Shaping a minibinder against a GYD domain protein

The binder covered a mostly helical surface on a GYD domain-containing protein from Cystobacterineae. Alanines, valines, a phenylalanine and a methionine formed a nonpolar patch there, accompanied by serines, a histidine and acidic side chains. The binder, a 65-residue miniprotein, lay against it with two helices.

Target sequence: MPHYMILARYTPPVLKNLLSSPEALTSRNDHADAFYGSVGGKVVTAYFMRDARWHFLVIVDFPDHEAAHAAIMVGQASGAFEAGEVYPLTSLEEAVGALKRAGAAGKVFYPPGA

Starting binder sequence: SKIERVKRLIRFAEAYSRRARKGYAAWLAEGPQPEKDVELMDKYGVKGFDELLAEYRAELKELES

The predicted pose of the binder on its target:
Amino acid sequence: MPHYMILARYTPPVLKNLLSSPEALTSRNDHADAFYGSVGGKVVTAYFMRDARWHFLVIVDFPDHEAAHAAIMVGQASGAFEAGEVYPLTSLEEAVGALKRAGAAGKVFYPPGA
Amino acid sequence: SKIERVKRLIRFAEAYSRRARKGYAAWLAEGPQPEKDVELMDKYGVKGFDELLAEYRAELKELES
């Protein structure tokens, strides 16, 4: 299942409840699972961000791009997100594997810094 | 415990489902929406929560049996 990075800014009431106690923060992944589960998503890990625009960086497994895109729409409709962005991720291992399956000698692989 | 976690998941999903249905209805009332977006909101914002809740409730029943 492909990984996606989500940048989330929660609405003030949601954020306040999330930060109300250590127990609330500890259960954050259960909240995320119960939310992203509607689109077949499952949280891999999350990082709290000390950023004015974003509160959390979350890595989520979604079945495909359609589900990932829908998660943003559903999140806004349900009031879970004030704002959200989703970015597909490809591991270096996955990228190397794809290159090997294509039969190329790696000549078209993107060099660092290009 | 597993039972307590599944009960939390049900409670959270029920709340998100109610909010998503309300938000979906309000979004539709704003006027015509792209057909694909309506399809996705119905599939994931409505039916997706119904399916998720069914799975959690089945899991809870199994754990409590």
């Amino acid at each position: 299942m492909p990984h996606y990075m989500i940048l989330a800014r929660y609405t003030p009431p949601v954020l306040k409840n999330l930060l109300s106690s250590p127990e609330a923060l500890t259960s954050r992944n259960d909240h995320a699972d119960a939310f992203y589960g509607s689109v077949g998503g499952k949280v891999v890990t999350a990082y709290f961000m000390r950023d004015a625009r974003w509160h959390f960086l979350v890595i989520v497994d979604f079945p495909d791009h359609e589900a990932a895109h829908a998660a943003i729409m559903v999140g806004q409709a349900s009031g879970a997100f004030e704002a959200g962005e989703v970015y597909p991720l490809t591991s270096l291992e996955e990228a190397v594997g794809a290159l090997k399956r294509a039969g190329a000698a790696g000549k078209v692989f993107y060099p660092p810094g290009a | 415990s597993k039972i307590e976690r599944v009960k939390r998941l049900i409670r959270f999903a029920e709340a998100y489902s109610r909010r998503a249905r309300k938000g979906y209805a309000a979004w539709l009332a704003e006027g015509p929406q792209p057909e694909k977006d309506v399809e996705l909101m119905d599939k994931y914002g409505v039916k997706g929560f119904d399916e998720l809740l069914a799975e959690y409730r089945a899991e809870l029943k199994e754990l409590e049996s």

All structures and effects on binding described here were computed, and none has been tested by experiment.

On the binder's first helix, R5 and R8 paired with the target's acidic D30, and R5 also with D33, while Y16 hydrogen-bonded to target H31. On the second helix, M41, Y44 and F49 covered the nonpolar patch, and K36 formed a salt bridge with target E66. Substitutions were made in the binder, each time on the best design so far, called the working design.

The first design changed G to Y at position 23 and Y to L at position 56, and it ranked far worse. G23, on the first helix, had only grazed target A77, and Y56, on the second, had grazed D33 and A34. No reliable binding pose emerged. Tyrosine may have lacked room where glycine had been, though either change could have been responsible.

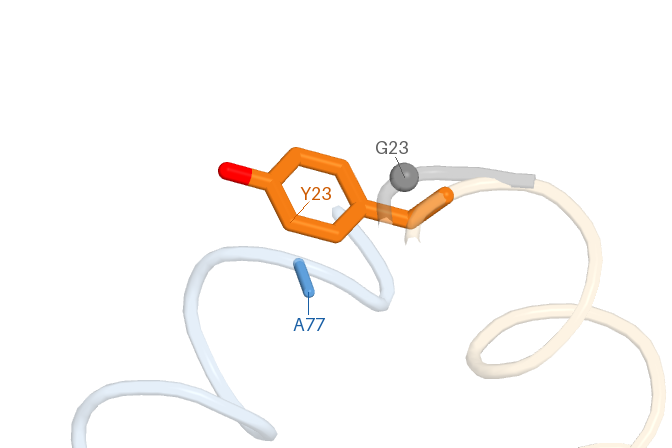
G to Y at position 23 beside target A77, with the old side chain gray, the new one orange and target residues blue. Only one of the repeated predictions is pictured each time, with dashes for its possible hydrogen bonds; only those that persist from model to model count as bonds in the text.

With A to E at position 15 and A to V at position 20, both on the first helix, the modelled interface improved. Position 15 made no lasting contact in either form. A20 had scarcely reached target V74, A77 and S78, whereas V20 packed against V74 and S78, and binder L40 also gained target M73. Valine's extra methyl groups probably filled a small gap, although that change was not tested alone. This became the working design.

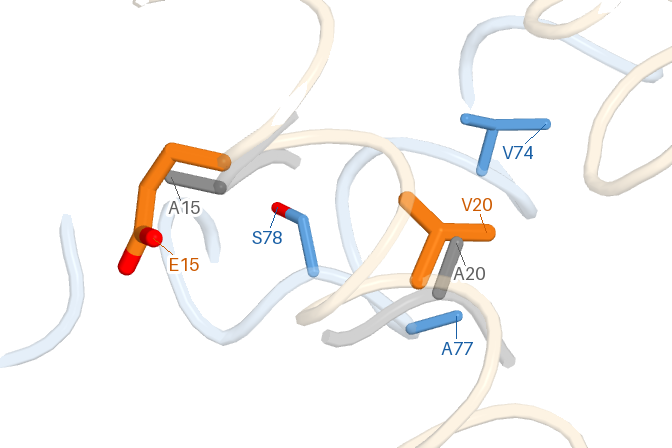
A to V at position 20 and A to E at position 15, with target V74, A77 and S78.

Changing Y to F at position 44 and F to L at position 49 made the modelled interface deteriorate sharply. F44 kept the tyrosine's contacts with target V39, A67 and A70. L49, however, retained S38 but lost F35 and V74, suggesting that leucine could not span the patch as the ring had. Binder Y16 picked up V74 and S78 but lost its hydrogen bond to H31.

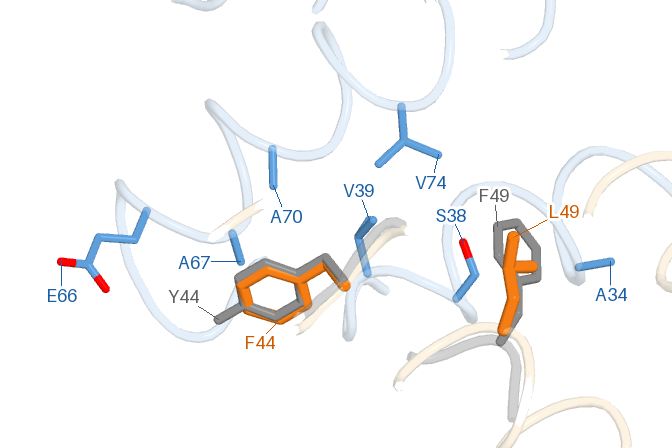
Y to F at position 44 and F to L at position 49, with target residues including S38, V39, A70 and V74.

The next design combined F to Y at position 12, R to D at position 19 and D to Y at position 37, and it ranked better. Y12 stayed against target D30 and H31 but left S27, and D19 touched S78 as arginine had. Y37 took over the contact with target M73, which binder L40 lost. An aromatic ring plausibly suited methionine better than a carboxylate did, but the credit could not be divided. All three were carried forward.

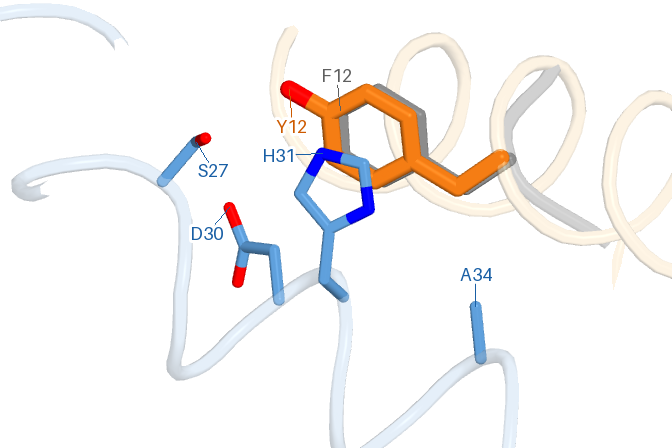
F to Y at position 12, with target S27, D30, H31 and A34.

A to R at position 13 together with F to V at position 49 ranked far worse, leaving no dependable pose. A13 had sat just within reach of target A34, where a long charged side chain may not have fitted. Valine was also probably too short to replace F49 across F35, S38 and V74.

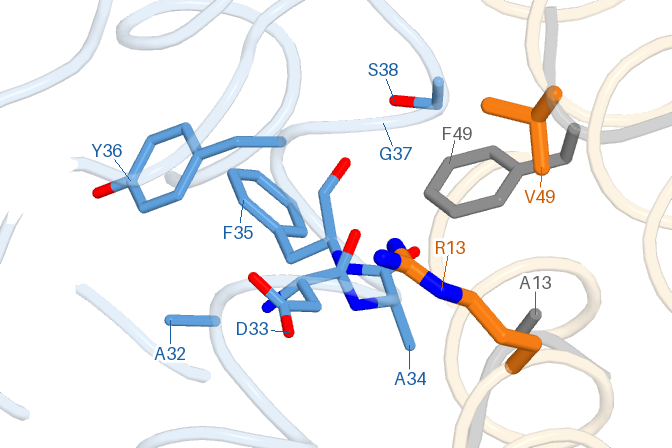
F to V at position 49 and A to R at position 13, laid onto the earlier design's pose near target A34, F35 and S38.

The modelled interface deteriorated severely with L to F at position 9 and K to A at position 36. L9 had rested against target D30, and K36 had paired with E66. Alanine could not form that salt bridge and phenylalanine may have crowded the first helix, but the pose was too uncertain to tell.

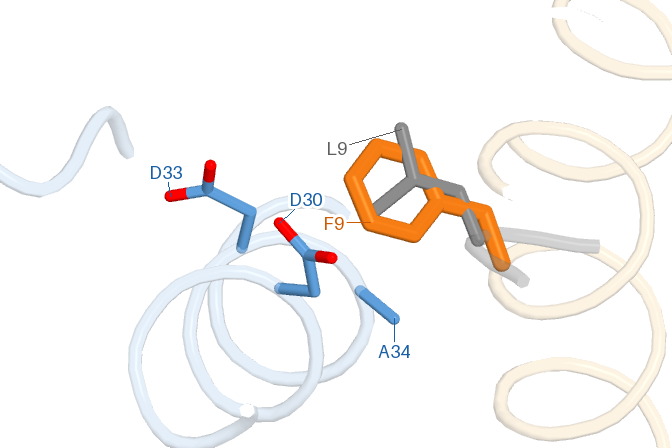
L to F at position 9, with target D30, D33 and A34.

A design with R to H at position 5 and F to M at position 49 ranked far worse and could not be placed reliably. Histidine, shorter and mostly uncharged, was unlikely to replace arginine's salt bridges to target D30 and D33. Methionine kept position 49 nonpolar but lacked the flat face that had covered F35, S38 and V74.

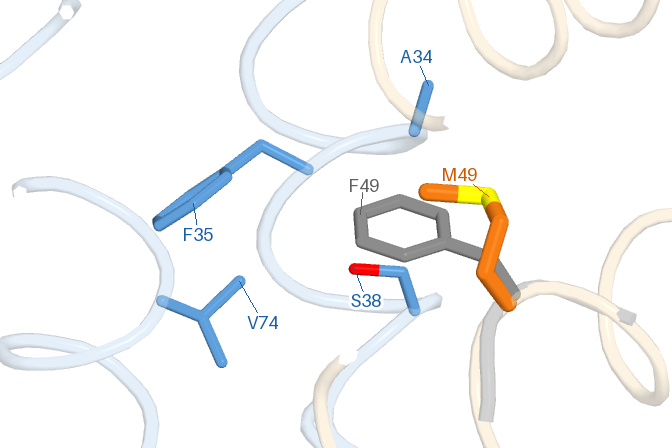
F to M at position 49, with target A34, F35, S38 and V74.

Y to F at position 37 and L to F at position 40, both on the second helix, gave a design that ranked worse. F37 still touched target M73, F40 added M73 to its contact with E66, and binder W27 reached Q76 and A77. The added contacts did not explain the decline.

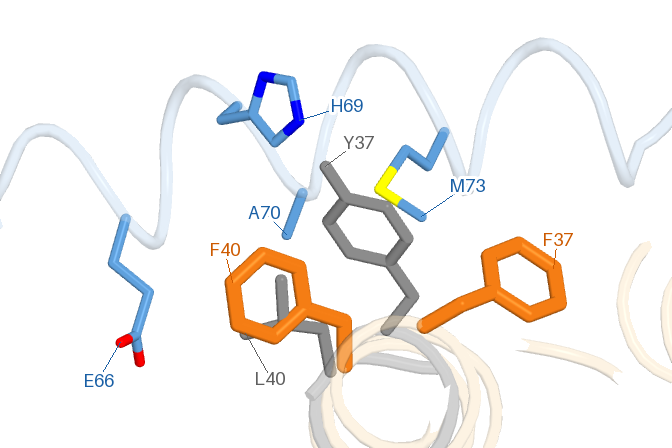
L to F at position 40 and Y to F at position 37, with target E66, H69, A70 and M73.

After Y to D at position 24, K to N at position 36 and L to T at position 52, the modelled interface deteriorated greatly, with no trustworthy pose. Y24 had brushed target A77, K36 had paired with E66, and L52 had lain on A34 and G37. Losing the lysine's charge was one possible cause among the three.

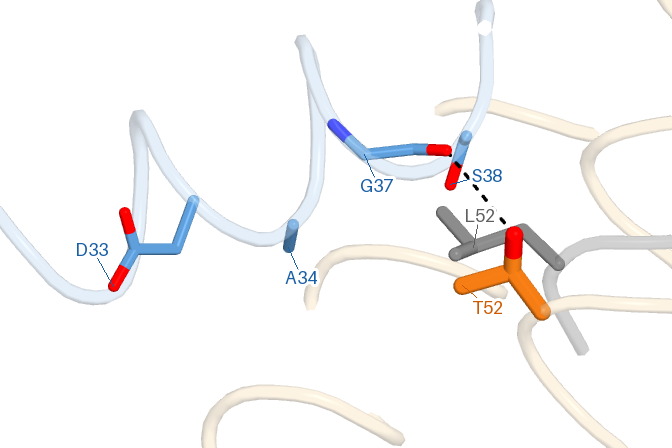
L to T at position 52, with target D33, A34, G37 and S38.

D to N at position 19 with M to F at position 41 ranked worse. N19 kept the contact with target S78. F41 held M73 but traded V74 for A77, and binder F49 lost V74 too. The rigid ring seemed to disturb packing that flexible methionine had allowed.

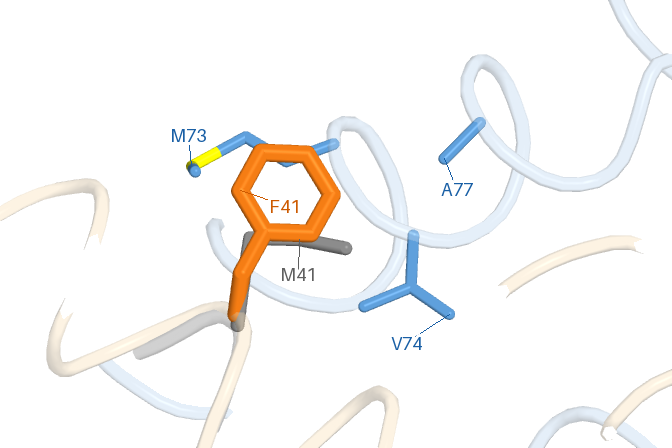
M to F at position 41, with target M73, V74 and A77.

Pairing L to F at position 9 with F to Q at position 49 produced a far worse ranking and no credible pose. This again put a ring where leucine had met target D30, and it offered a polar amide to the nonpolar F35 and V74. Every replacement of F49 so far had fared badly, which suggested a need for its ring, though none had been made alone.

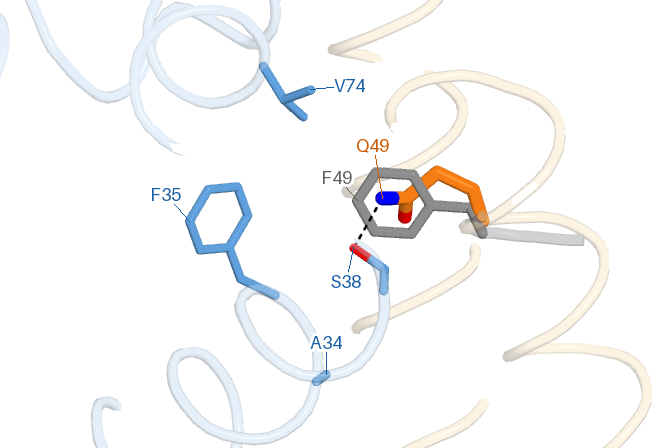
F to Q at position 49, with target A34, F35, S38 and V74.

The modelled interface improved with L to N at position 52 and L to I at position 53, on the second helix. N52 gave up target A34, kept G37 and gained a hydrogen bond to S38, while position 53 had no stable contact before or after. Binder L9 now reached A34, and F49 extended to V39. The amide's pairing with the serine was the likeliest explanation, and both substitutions entered the working design.

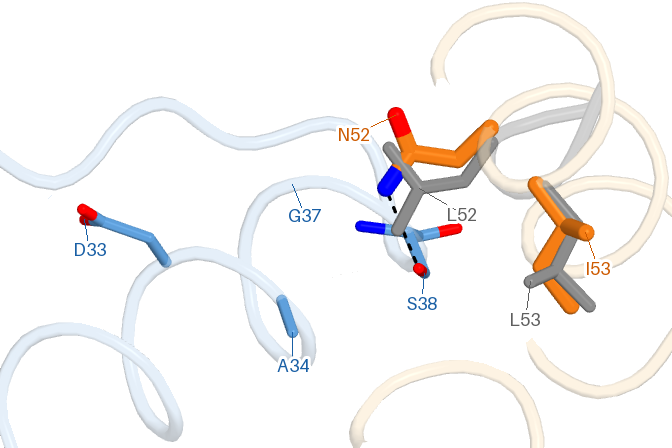
L to N at position 52 and L to I at position 53, with target D33, A34, G37 and S38.

Y to S at position 24 and Y to F at position 37 left the ranking essentially unchanged. Position 24 still only skimmed target A77, and F37 stayed on M73. Binder W27 gained Q76 and A77, and L40 regained M73, without net benefit. The hydroxyl at position 37 appeared dispensable, pointing to L40's replacement as the earlier cost. The working design was retained.

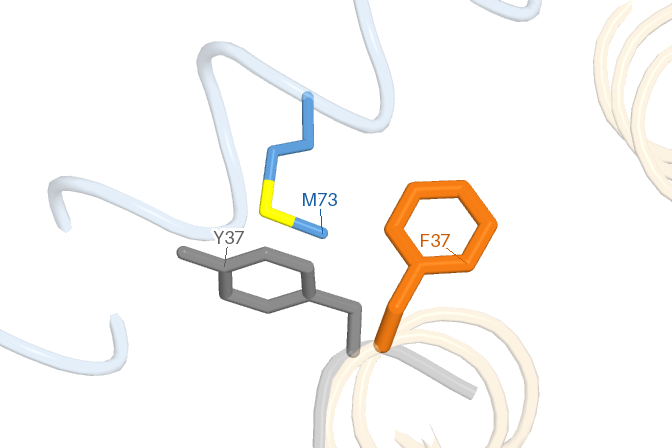
Y to F at position 37, with target M73.

With R to Y at position 5, Y to S at position 12 and G to S at position 23, the design ranked worse. Each new side chain formed a hydrogen bond: Y5 to target D33, S12 to H31 and S23 to the backbone of A77. But arginine's salt bridges vanished, position 12 left D30, binder Y16 lost its bond to H31, and M41 lost V74. These losses apparently outweighed the new bonds and some added packing nearby.

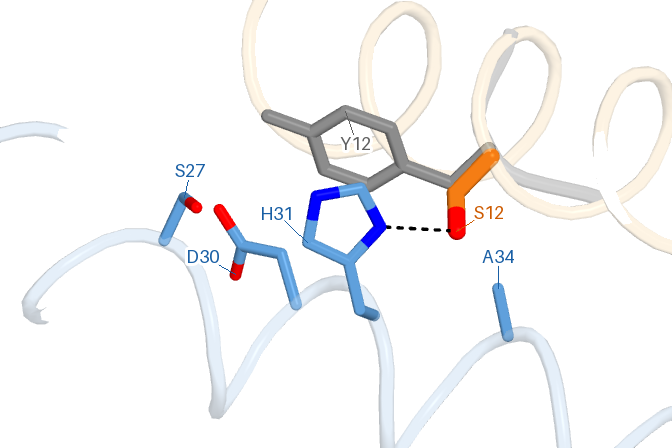
Y to S at position 12, with target S27, D30, H31 and A34.

The modelled interface deteriorated with R to Y at position 8, L to I at position 9 and K to L at position 36. Y8 and L36 made no sustained contact, so their salt bridges to target D30 and E66, respectively, were gone. I9 kept A34 but lost D30. Removing positive charges opposite acidic residues was the probable cost.

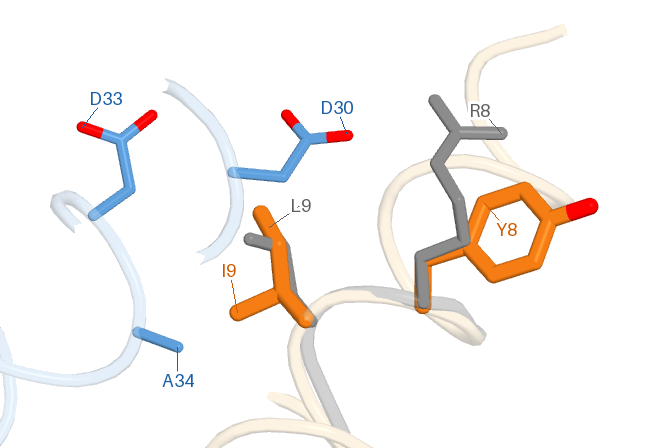
L to I at position 9 and R to Y at position 8, with target D30, D33 and A34.

A design carrying D to L at position 19, G to V at position 23 and G to V at position 45 ranked far worse, without a reliable pose. D19 had touched target S78, while the glycines had lain near A77 and V74, respectively. Branched valines may have obstructed this close approach or strained the binder's helices.

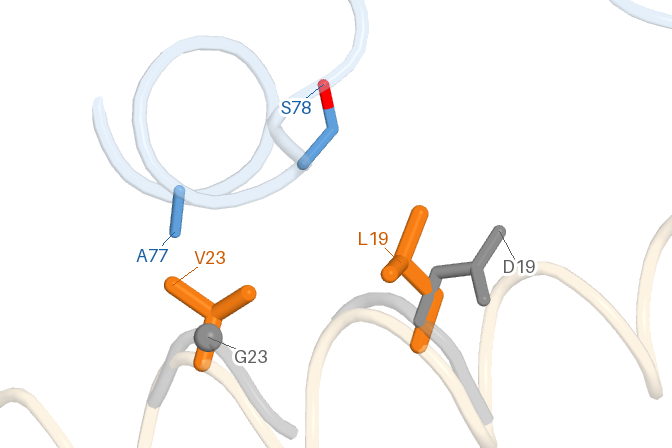
D to L at position 19 and G to V at position 23, with target A77 and S78.

The best design overall therefore carried Y12, E15, D19, V20, Y37, N52 and I53. It ranked far better than the start, and its interface was predicted with confidence.

Final binder sequence: SKIERVKRLIRYAEEYSRDVRKGYAAWLAEGPQPEKYVELMDKYGVKGFDENIAEYRAELKELES

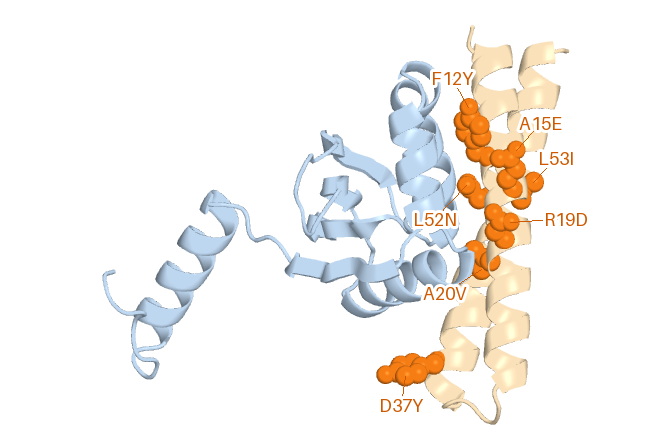
The final complex, with the target pale blue, the binder pale orange and side chains that differ from the start as orange spheres.

Although grouped substitutions left individual effects uncertain, the predictions favored positive charges at binder positions 5 and 8 for target D30 and D33, and at 36 for E66. They favored leucine at 9 and aromatic residues at 12 and 16 around target D30 and H31. Over the nonpolar patch, the preferred set was valine at 20, a ring at 37, leucine at 40, methionine at 41, tyrosine at 44 and especially phenylalanine at 49, with asparagine at 52 bonding to target S38. They argued against removing the salt bridges, replacing F49, adding rings at 9, 40 or 41, and putting bulky side chains at 13, 23 or 45.